Edits at the binding surface of a YolD-like family protein

The target is a YolD-like family protein from bacteria, and the binder is a small designed protein of 66 residues.

Target sequence: MSDAIKGVRAKIRWKPTSAMHHLQKRKSRGHLPPDATLEDYEKIILKVLSDKSAQVYRYWYNRVPYVTVIAVVQNKQWLVMFNYDGIMESCFVLERPQQYLAKPGFEWIGFLREVDNEL

Starting design: PSSFASYLLARLARDDDREEVARALARALRRRQQQGGQNQESREEIEEIRQALAFYYLLEDEDEVE

Here is the predicted structure of the unmutated complex.
């Protein structure tokens, strides 16, 4: 887990065309301004992944684990999800975190400062 | 266990066409559920499609379509 987090922090990698799809969706939902760039979006991802108080969950899909990190950036609660290879899946404003995290497959791991300090 | 369903599942993992592909999978799922699970392979395919759609809705922060 910590290697995947460090990997995304070092270089954000997306599946083909995924970055622009998610960026456009954030704009259409008003989570980012209409003129936001991919650079602006990726700065939010890095802020989430650098927040020592960020919440870390593991999500299971089809026996495949995904890392989920949640932190407040600019007064909005942002969620970042990526696989254990350090490839992005999604990033969005989490408006109803209790309802979202109650979905089957989430496992609480700890705070980012704790995950980063473990090998 | 349809090659078309496997094709749609593979396309859903791609970007850009995911909403249209997800709608096609949702229609296929409803059709198969109405027919009932006739054997273990059909029931496993229904569950695979359900889980893929649930993951898509999770990644898009959307509610599941009824």
């Amino acid at each position: 887990m910590s290697d995947a987090i460090k990997g995304v922090r070092a270089k954000i990698r997306w599946k083909p065309t995924s970055a622009m799809h998610h960026l456009q969706k954030r704009k259409s939902r008003g989570h980012l301004p209409p003129d936001a760039t991919l650079e602006d979006y990726e700065k939010i991802i890095l802020k989430v992944l650098s927040d020592k108080s960020a919440q870390v969950y593991r999500y299971w899909y089809n026996r495949v684990p995904y890392v989920t990190v949640i932190a407040v950036v600019q007064n909005k609660q942002w969620l970042v999800m990526f696989n254990y290879d350090g490839i992005m899946e999604s990033c969005f404003v989490l408006e109803r975190p209790q309802q979202y995290l109650a979905k089957p497959g989430f496992e609480w791991i700890g705070f980012l400062r704790e995950v980063d300090n473990e090998l | 266990p349809s090659s078309f369903a496997s094709y749609l599942l593979a396309r859903l993992a791609r970007d850009d066409d995911r909403e249209e592909v997800a709608r096609a999978l949702a229609r296929a799922l409803r059709r198969r559920q109405q027919q009932g699970g006739q054997n273990q392979e059909s029931r496993e395919e229904i569950e695979e499609i359900r889980q893929a759609l649930a993951f898509y809705y999770l990644l898009e922060d959307e509610d599941e379509v009824e």

Every structure and every outcome described here is computed; nothing has been measured in a laboratory.

What happens when four edits arrive together, A13E in helix 1 and Q40P + L58V + E60T in helix 3? The combination is a better predicted binder than the starting design, so all four edits carry forward into the new parent. Ala13 only grazes the target's Lys15, whereas Glu13 hydrogen-bonds to it through its backbone. Residue 40 has no steady target contact before or after. Val58 keeps Leu58's contacts with target Tyr59 and Phe106 and its backbone hydrogen bond to Tyr100, but its side chain now meets Met81 instead of Tyr100. Thr60 gives up Glu60's hydrogen bond to His21 and salt bridge with Lys25, keeping a backbone hydrogen bond to Arg29. Elsewhere, binder Arg18 gains a salt bridge with target Glu89. That new pairing of opposite charges may offset the one lost, though the four edits cannot be separated.

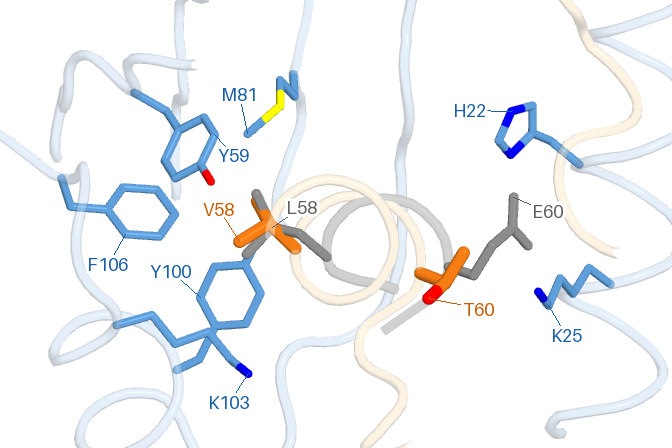
L58V and E60T, with the old side chains in gray, the new ones in orange and target residues, including Tyr59, Met81, Tyr100 and Phe106, in blue. In every panel, a dashed line is a polar contact in that particular model; the text goes by what most predictions agree on, which may be fewer bonds.

What if the newly placed acid in helix 1 becomes greasy, through E13L alone? This edit is predicted to be beneficial, and Leu13 joins the parent. The hydrogen bond to target Lys15 comes from the residue's backbone, and it is present with either side chain. Changes appear around it instead: binder Leu9 now rests against Tyr61, the Arg18 side chain adds a hydrogen bond to the backbone of Glu89, and Glu19 forms a salt bridge with Lys25, while Val58 loses Met81. Residue 13's own contact does not explain the gain, but these neighboring ones may contribute.

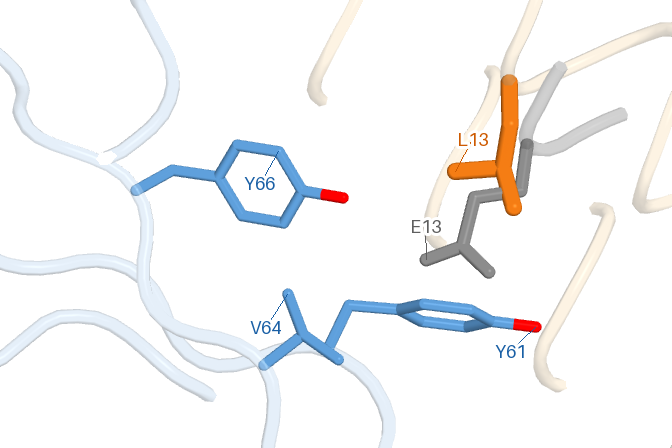
E13L, shown with target residues Tyr61, Val64 and Tyr66.

Can helix 1 take a larger ring while helix 2 takes a different basic residue, with L9F + R18H? The answer is a large predicted loss, and the parent stays as it was. Phe9 still rests against target Tyr61, as Leu9 does. His18, however, has no steady target contact, where Arg18 has both a salt bridge with Glu89 and a hydrogen bond to its backbone. Binder Asp15 also loses its hydrogen bonds to Ser18 and His22, and Glu19 its salt bridge with Lys25. Histidine is shorter than arginine and usually uncharged, which may make it a weak partner for Glu89, but the two edits are tested only as a pair.

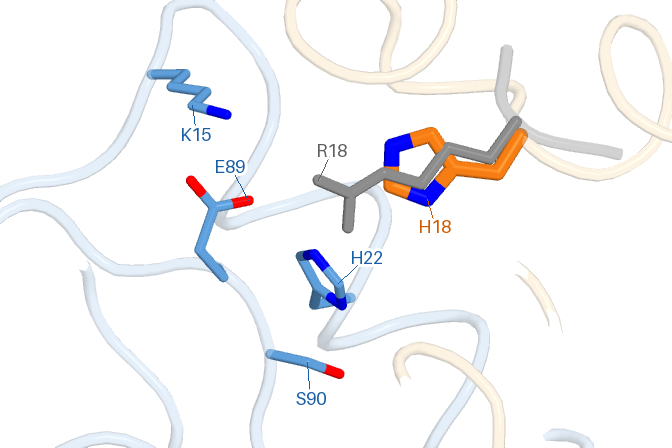
R18H, shown with target residues Lys15, His22, Glu89 and Ser90.

How does the parent respond to E19A in helix 2, F55R + Y57P in helix 3 and D63F in the loop that follows? Together they are predicted to be strongly deleterious, and none is kept. The model does not settle on a trustworthy placement for this variant, so its new contacts cannot be read. In the parent, Glu19 pairs with target Lys25, Asp63 pairs with Arg96, Phe55 lies against Tyr59, Tyr61 and Tyr66, and Tyr57 lightly touches Tyr100 and Lys103. A likely reason is that the set removes two acids facing basic residues and a greasy ring from among tyrosines, though no single edit can be blamed.

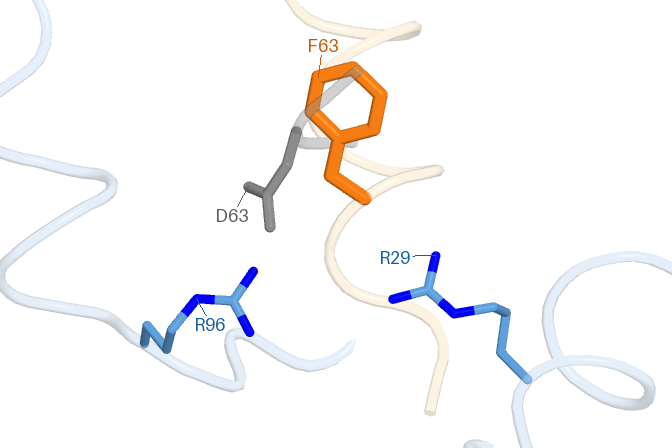
D63F, with the variant laid onto the earlier design's pose, near target residues Arg29 and Arg96.

Just past helix 3, does an aromatic side chain serve as well as an acid, with E62Y? As a single edit it brings a large predicted loss, so Glu62 stays. Glu62 forms salt bridges with both Lys25 and Arg29 of the target. Tyr62 still lies against Arg29, but both salt bridges are gone. The probable reason is charge: a neutral tyrosine cannot balance two positive residues as glutamate does.

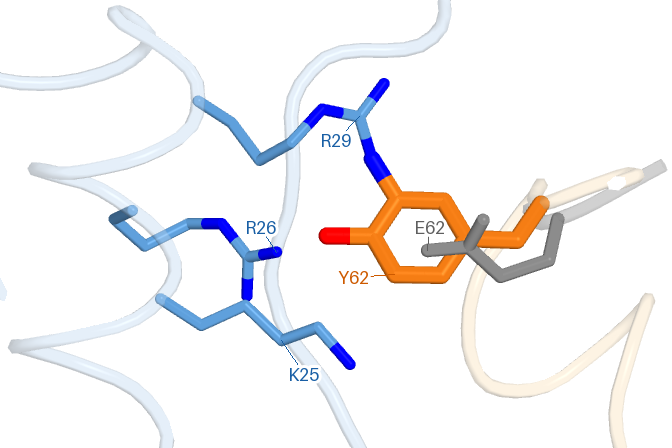
E62Y, shown with target residues Lys25, Arg26 and Arg29.

What follows from trimming two side chains, with L9A in helix 1 and D15G in the loop after it? The pair makes a poorer predicted binder, and the parent is unchanged. Ala9 only skims target Tyr61, where Leu9 rests firmly. Gly15 loses Asp15's hydrogen bonds to Ser18 and His22 and merely brushes Lys15. Thr60 regains a backbone hydrogen bond to Arg29, but Glu62 loses its salt bridge with that residue. Both replacements are smaller and offer less to the target, which may be why the step loses ground.

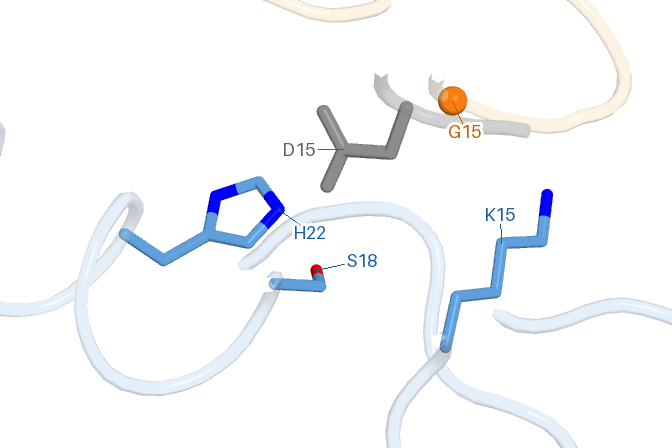
D15G, shown with target residues Lys15, Ser18 and His22.

Would D15N in the loop after helix 1, combined with F55I + V58F + T60F in helix 3, reshape the interface usefully? A large predicted loss is the result, and nothing carries forward. Again the variant has no dependable placement. The parent's Asp15 hydrogen-bonds to target Ser18 and His22, Phe55 sits against three tyrosines, Val58 touches Tyr59 and Phe106, and Thr60 makes only light contact with Lys25, Arg29 and Phe92. Phenylalanine is much bulkier than valine, so crowding at position 58 is one possible cause among four joined edits.

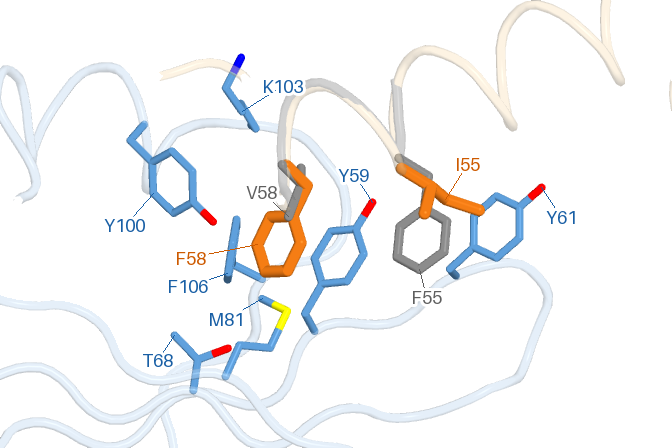
V58F and F55I, with the variant laid onto the earlier design's pose, near target residues including Tyr59, Tyr61, Tyr100 and Phe106.

What if charge is redistributed more boldly, with L9R + L12R + L13E in helix 1 and R18D in helix 2? This variant is a far poorer predicted binder, and the parent holds. Some new attractions do form: Arg12 pairs with target Glu89, Asp18 pairs with Lys25, and Asp61 hydrogen-bonds to the backbone of Glu95. Yet Arg9 finds no steady contact, Arg12 also sits near the like-charged Lys15, and Glu13 loses the backbone hydrogen bond to Lys15. Arg18's links to Glu89 and Glu19's salt bridge with Lys25 disappear as well. The new charge pairs may largely replace old ones while greasy surface is lost.

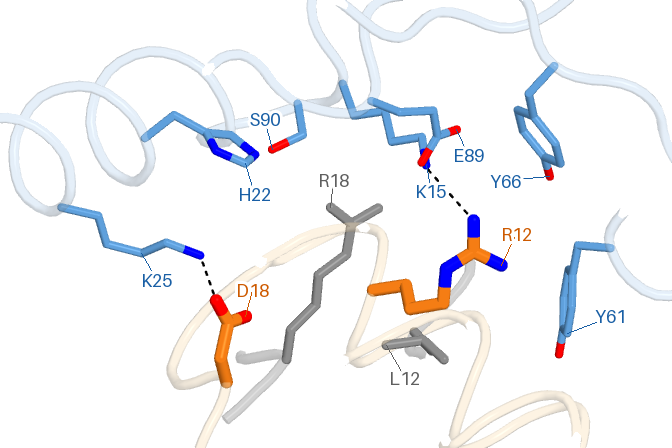
R18D and L12R, shown with target residues including Lys15, Lys25, Glu89 and Ser90.

Can a new acid in helix 3 make up for a bare loop position, with D15G + Y57E? Another large predicted loss follows, and both edits are dropped. Gly15 has no steady target contact, so Asp15's hydrogen bonds to Ser18 and His22 vanish. Glu57 does gain a salt bridge with target Lys103, a residue that Tyr57 only grazes. One added charge pair seems not to repay what is lost, although the pair of edits leaves their separate effects unknown.

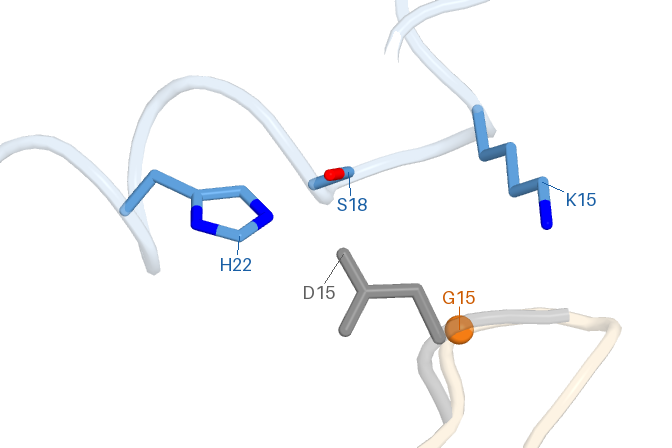
D15G, shown with target residues Lys15, Ser18 and His22.

Does it matter if a greasy ring near the start of helix 1 becomes a long basic side chain, with F4R? This edit is predicted to be neutral, and the parent keeps Phe4. Neither Phe4 nor Arg4 has a steady contact with the target. With no partner nearby, a change of size and charge here would be expected to matter little to the interface.

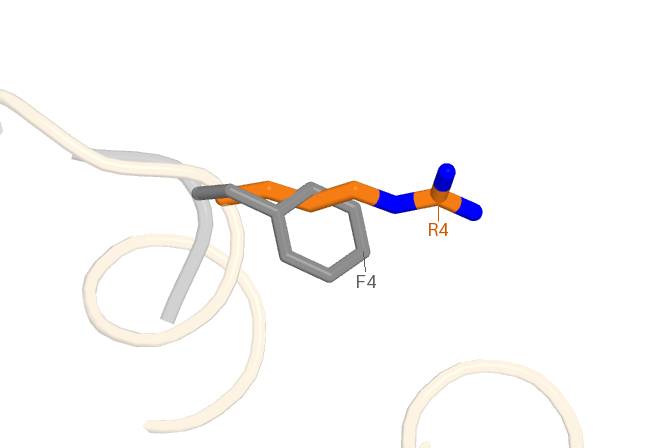
F4R, where no target residue is close enough to be drawn.

What does the acid at position 57 do in different company, with L12F in helix 1 + Y57E in helix 3? The result is a predicted loss, though not one of the large ones, and the parent remains. Residue 12 has no steady target contact before or after. Glu57 again forms a salt bridge with target Lys103. Leu13 and Gln51 of the binder now touch Tyr61, but Leu9 leaves it, Arg18 loses its hydrogen bond to the backbone of Glu89, and Glu19 loses its salt bridge with Lys25. The gained charge pair may simply be outweighed by these losses.

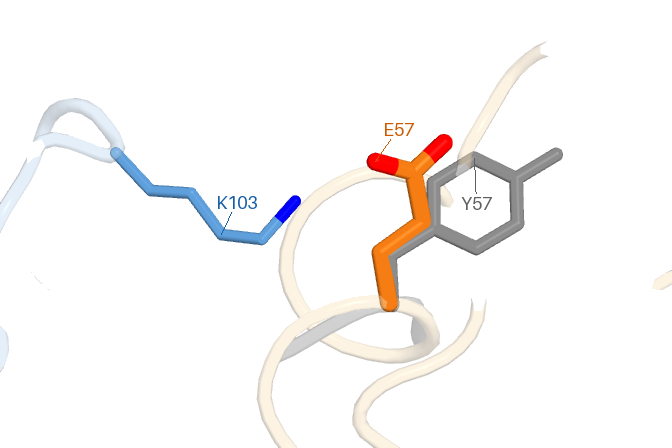
Y57E, shown with target residue Lys103.

How do D15G in the loop and R18P at helix 2 fare together? They give a poorer predicted binder, and neither is adopted. Gly15 only brushes target Lys15. Pro18 rests on His21 but has none of Arg18's links to Glu89. There is some compensation, since Glu19 hydrogen-bonds to His21 and Thr60 makes a backbone hydrogen bond to Arg29, but Glu62 loses its salt bridge with Arg29. An uncharged proline cannot pair with Glu89, which may be part of the cost.

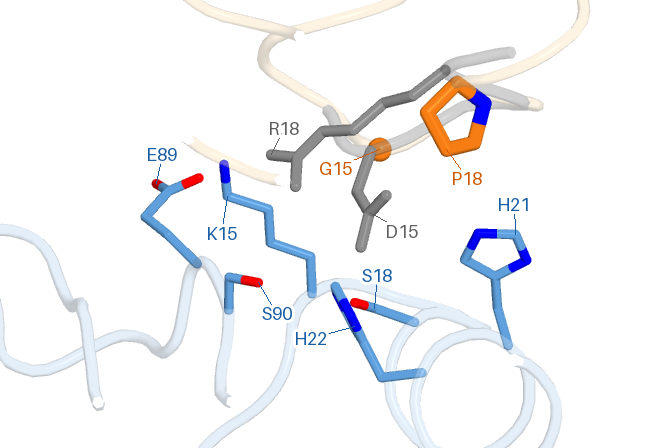
R18P and D15G, shown with target residues including Lys15, Ser18, His21 and Glu89.

In helix 3, what if one ring gains a hydroxyl and a small side chain becomes a ring, with F55Y + V58F? The pair is predicted to be highly deleterious, so Phe55 and Val58 remain. No reliable placement emerges, and the new contacts stay unknown. The parent sets Phe55 against target Tyr59, Tyr61 and Tyr66, and Val58 against Tyr59 and Phe106. Since F55Y is a modest change in size, the added bulk at position 58 is a reasonable suspect, but not a proven one.

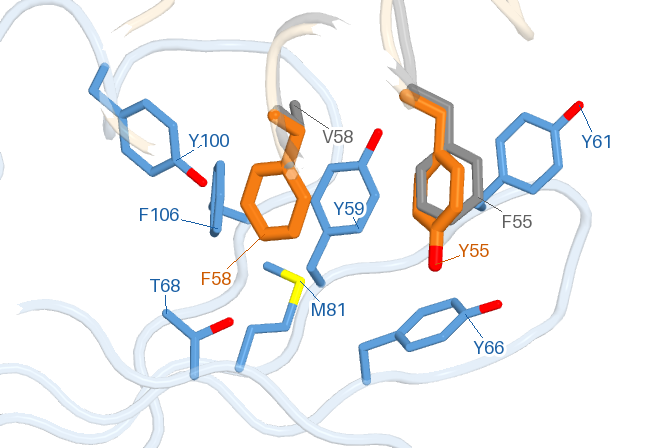
V58F and F55Y, with the variant laid onto the earlier design's pose, near target residues including Tyr59, Tyr61, Tyr66 and Phe106.

Is a shorter acid in helix 2 acceptable while a basic residue in helix 3 turns acidic, with E19D + R50E? Here there is a predicted gain, and both edits enter the parent. Asp19 retains the salt bridge with target Lys25, as expected when the negative charge is preserved. Residue 50 has no steady target contact in either form. The contacts therefore show why the change is tolerated, but not why it helps.

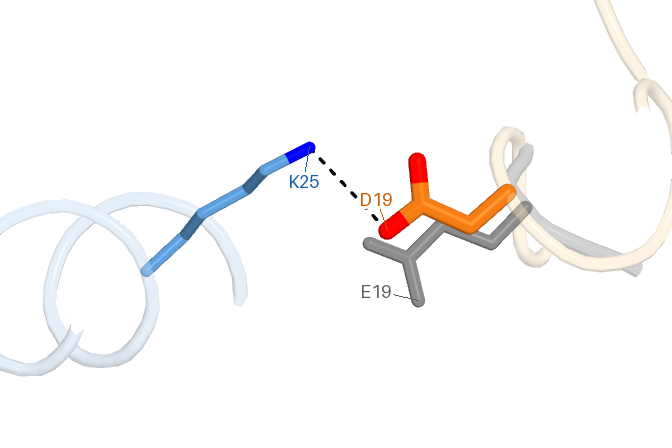
E19D, shown with target residue Lys25.

What if position 13 in helix 1 goes back to an acid, with L13E on its own? On this parent, the edit brings a large predicted loss, and Leu13 stays. The outcome agrees in direction with the earlier gain from E13L. Even so, the backbone hydrogen bond to target Lys15 is present with both side chains, and no other contact changes. The contacts leave the size of the loss unexplained.

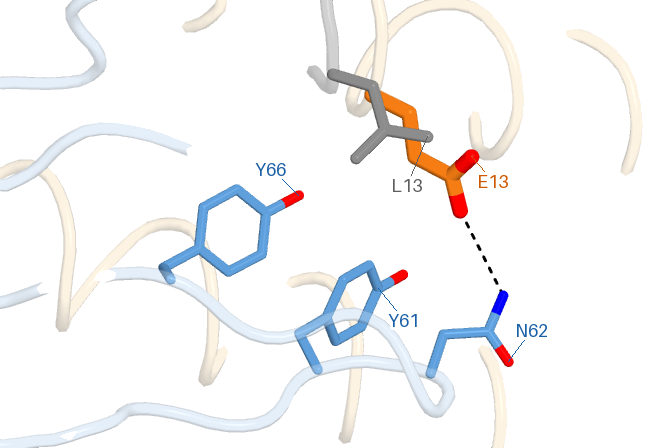
L13E, shown with target residues Tyr61, Asn62 and Tyr66.

What do S3P at the start of helix 1 and D61G in the loop after helix 3 do together? The double edit is a better predicted binder, and both changes carry forward. Residue 3 has no steady target contact before or after. Asp61 lies against target Phe92 and Tyr100, while Gly61 barely reaches them. Elsewhere, Asp15 gains contact with Ser18 and His22, and Glu66 forms a salt bridge with Arg29. That new pair of opposite charges may contribute, but the two edits are not separated.

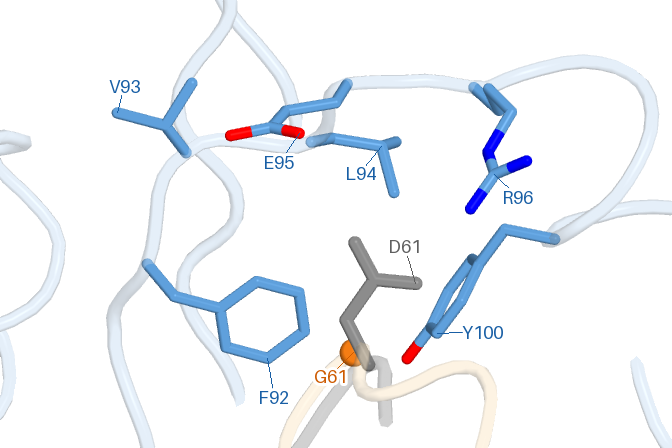
D61G, shown with target residues including Phe92, Glu95, Arg96 and Tyr100.

Can neighboring aromatic residues in helix 3 be replaced by a branched greasy one and a basic one, with F55I + Y56K? They cannot without a large predicted loss, and the parent is untouched. The variant lacks a credible placement. In the parent, Phe55 meets target Tyr59, Tyr61 and Tyr66, while Tyr56 only lightly touches Lys25. Isoleucine is greasy but has no aromatic ring, which may suit the tyrosines less well. Lysine near Lys25 could also hurt, so the cause remains open.

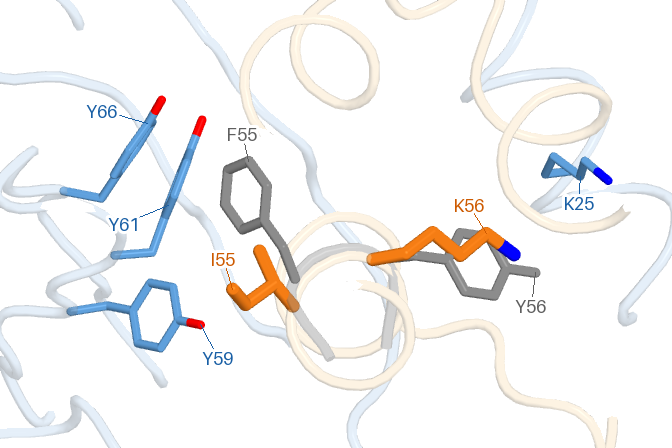
F55I and Y56K, shown with target residues Lys25, Tyr59, Tyr61 and Tyr66.

Does L13E behave the same way now that the parent contains Pro3 and Gly61? This time it is predicted to be neutral, and Leu13 is retained. The backbone hydrogen bond to target Lys15 is once more unaffected. The same edit was a large loss on the previous parent, and the contacts do not say why the answer differs. The lesson is caution: an edit's predicted effect can depend on the design around it.

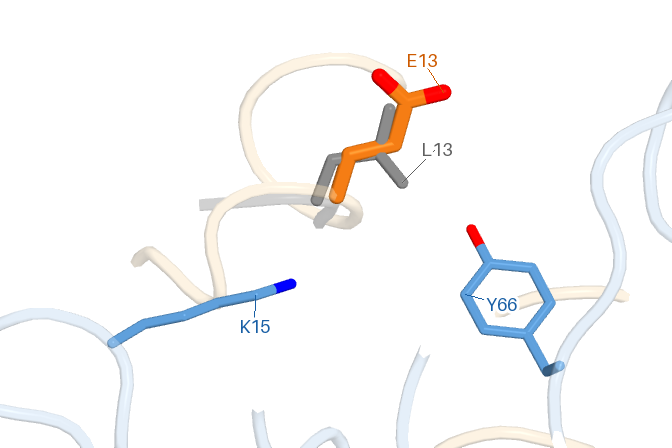
L13E, shown with target residues Lys15 and Tyr66.

What happens when D15E in the loop, R18M in helix 2 and V58L + L59K in helix 3 are combined? The set causes a large predicted loss, and all four are rejected. Glu15 keeps the hydrogen bonds to target Ser18 and His22 but comes near the like-charged Glu89. Met18 only grazes His21. Leu58 reaches Tyr59, Met81, Tyr100 and Phe106, yet its backbone hydrogen bond moves from Tyr100 to Ser90. Lys59 pairs with Glu89 but lies near Lys15. The binder's whole pose shifts, and Glu66 loses its salt bridge with Arg29. The larger side chain at 58 may not fit the old arrangement, though the combination hides each edit's share.

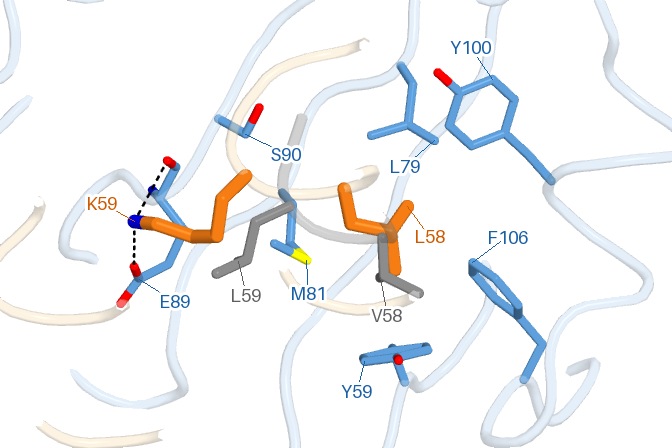
V58L and L59K, shown with target residues including Tyr59, Met81, Glu89 and Ser90.

The overall best is therefore the parent that gained S3P + D61G. It differs from the starting design by S3P, A13L, E19D, Q40P, R50E, L58V, E60T and D61G, and it is a far better predicted binder.

Final design: PSPFASYLLARLLRDDDRDEVARALARALRRRQQQGGQNPESREEIEEIEQALAFYYVLTGEDEVE

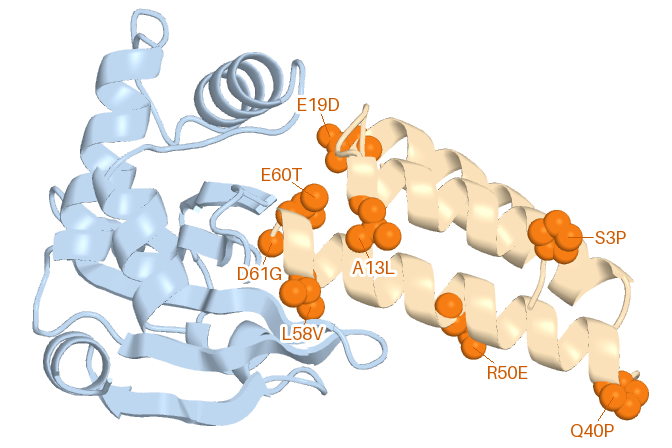
The whole final complex, with the target in pale blue, the binder in pale orange and the side chains that differ from the start as orange spheres.

What does this target want from a binder? The predictions favor a greasy center ringed by well-placed charges. At the center, Phe55 lies against target Tyr59, Tyr61 and Tyr66. Arginine, isoleucine and tyrosine there all came with large losses, though always alongside other edits. Position 58 favors a compact greasy side chain: valine arrived in a gain, while phenylalanine twice and leucine once appeared in losing combinations. Leu9 adds greasy contact with Tyr61, and its replacements also lost, again in company.

Around that center, the target's basic residues call for acids. Asp19 faces Lys25, Glu62 faces Lys25 and Arg29, Asp63 faces Arg96, and Glu66 faces Arg29. Glu62 has the clearest support, because E62Y was tested alone. Arg18 answers the acidic Glu89, and histidine, aspartate, proline and methionine in its place all belonged to losing sets. Asp15 is best left to hydrogen-bond with Ser18 and His22, since glycine, asparagine and glutamate never appeared there in a gain.

Some points stay unsettled. Leucine at 13 is favored over glutamate in two comparisons and level with it in a third. Positions 3, 40 and 50 make no steady contact, so their edits may matter little or act indirectly. What the predictions advise against is bulk at 58, loss of acids facing Lys25 and Arg29, and trusting a new salt bridge to rescue a design: Y57E gained one with Lys103 twice, and both combinations still lost.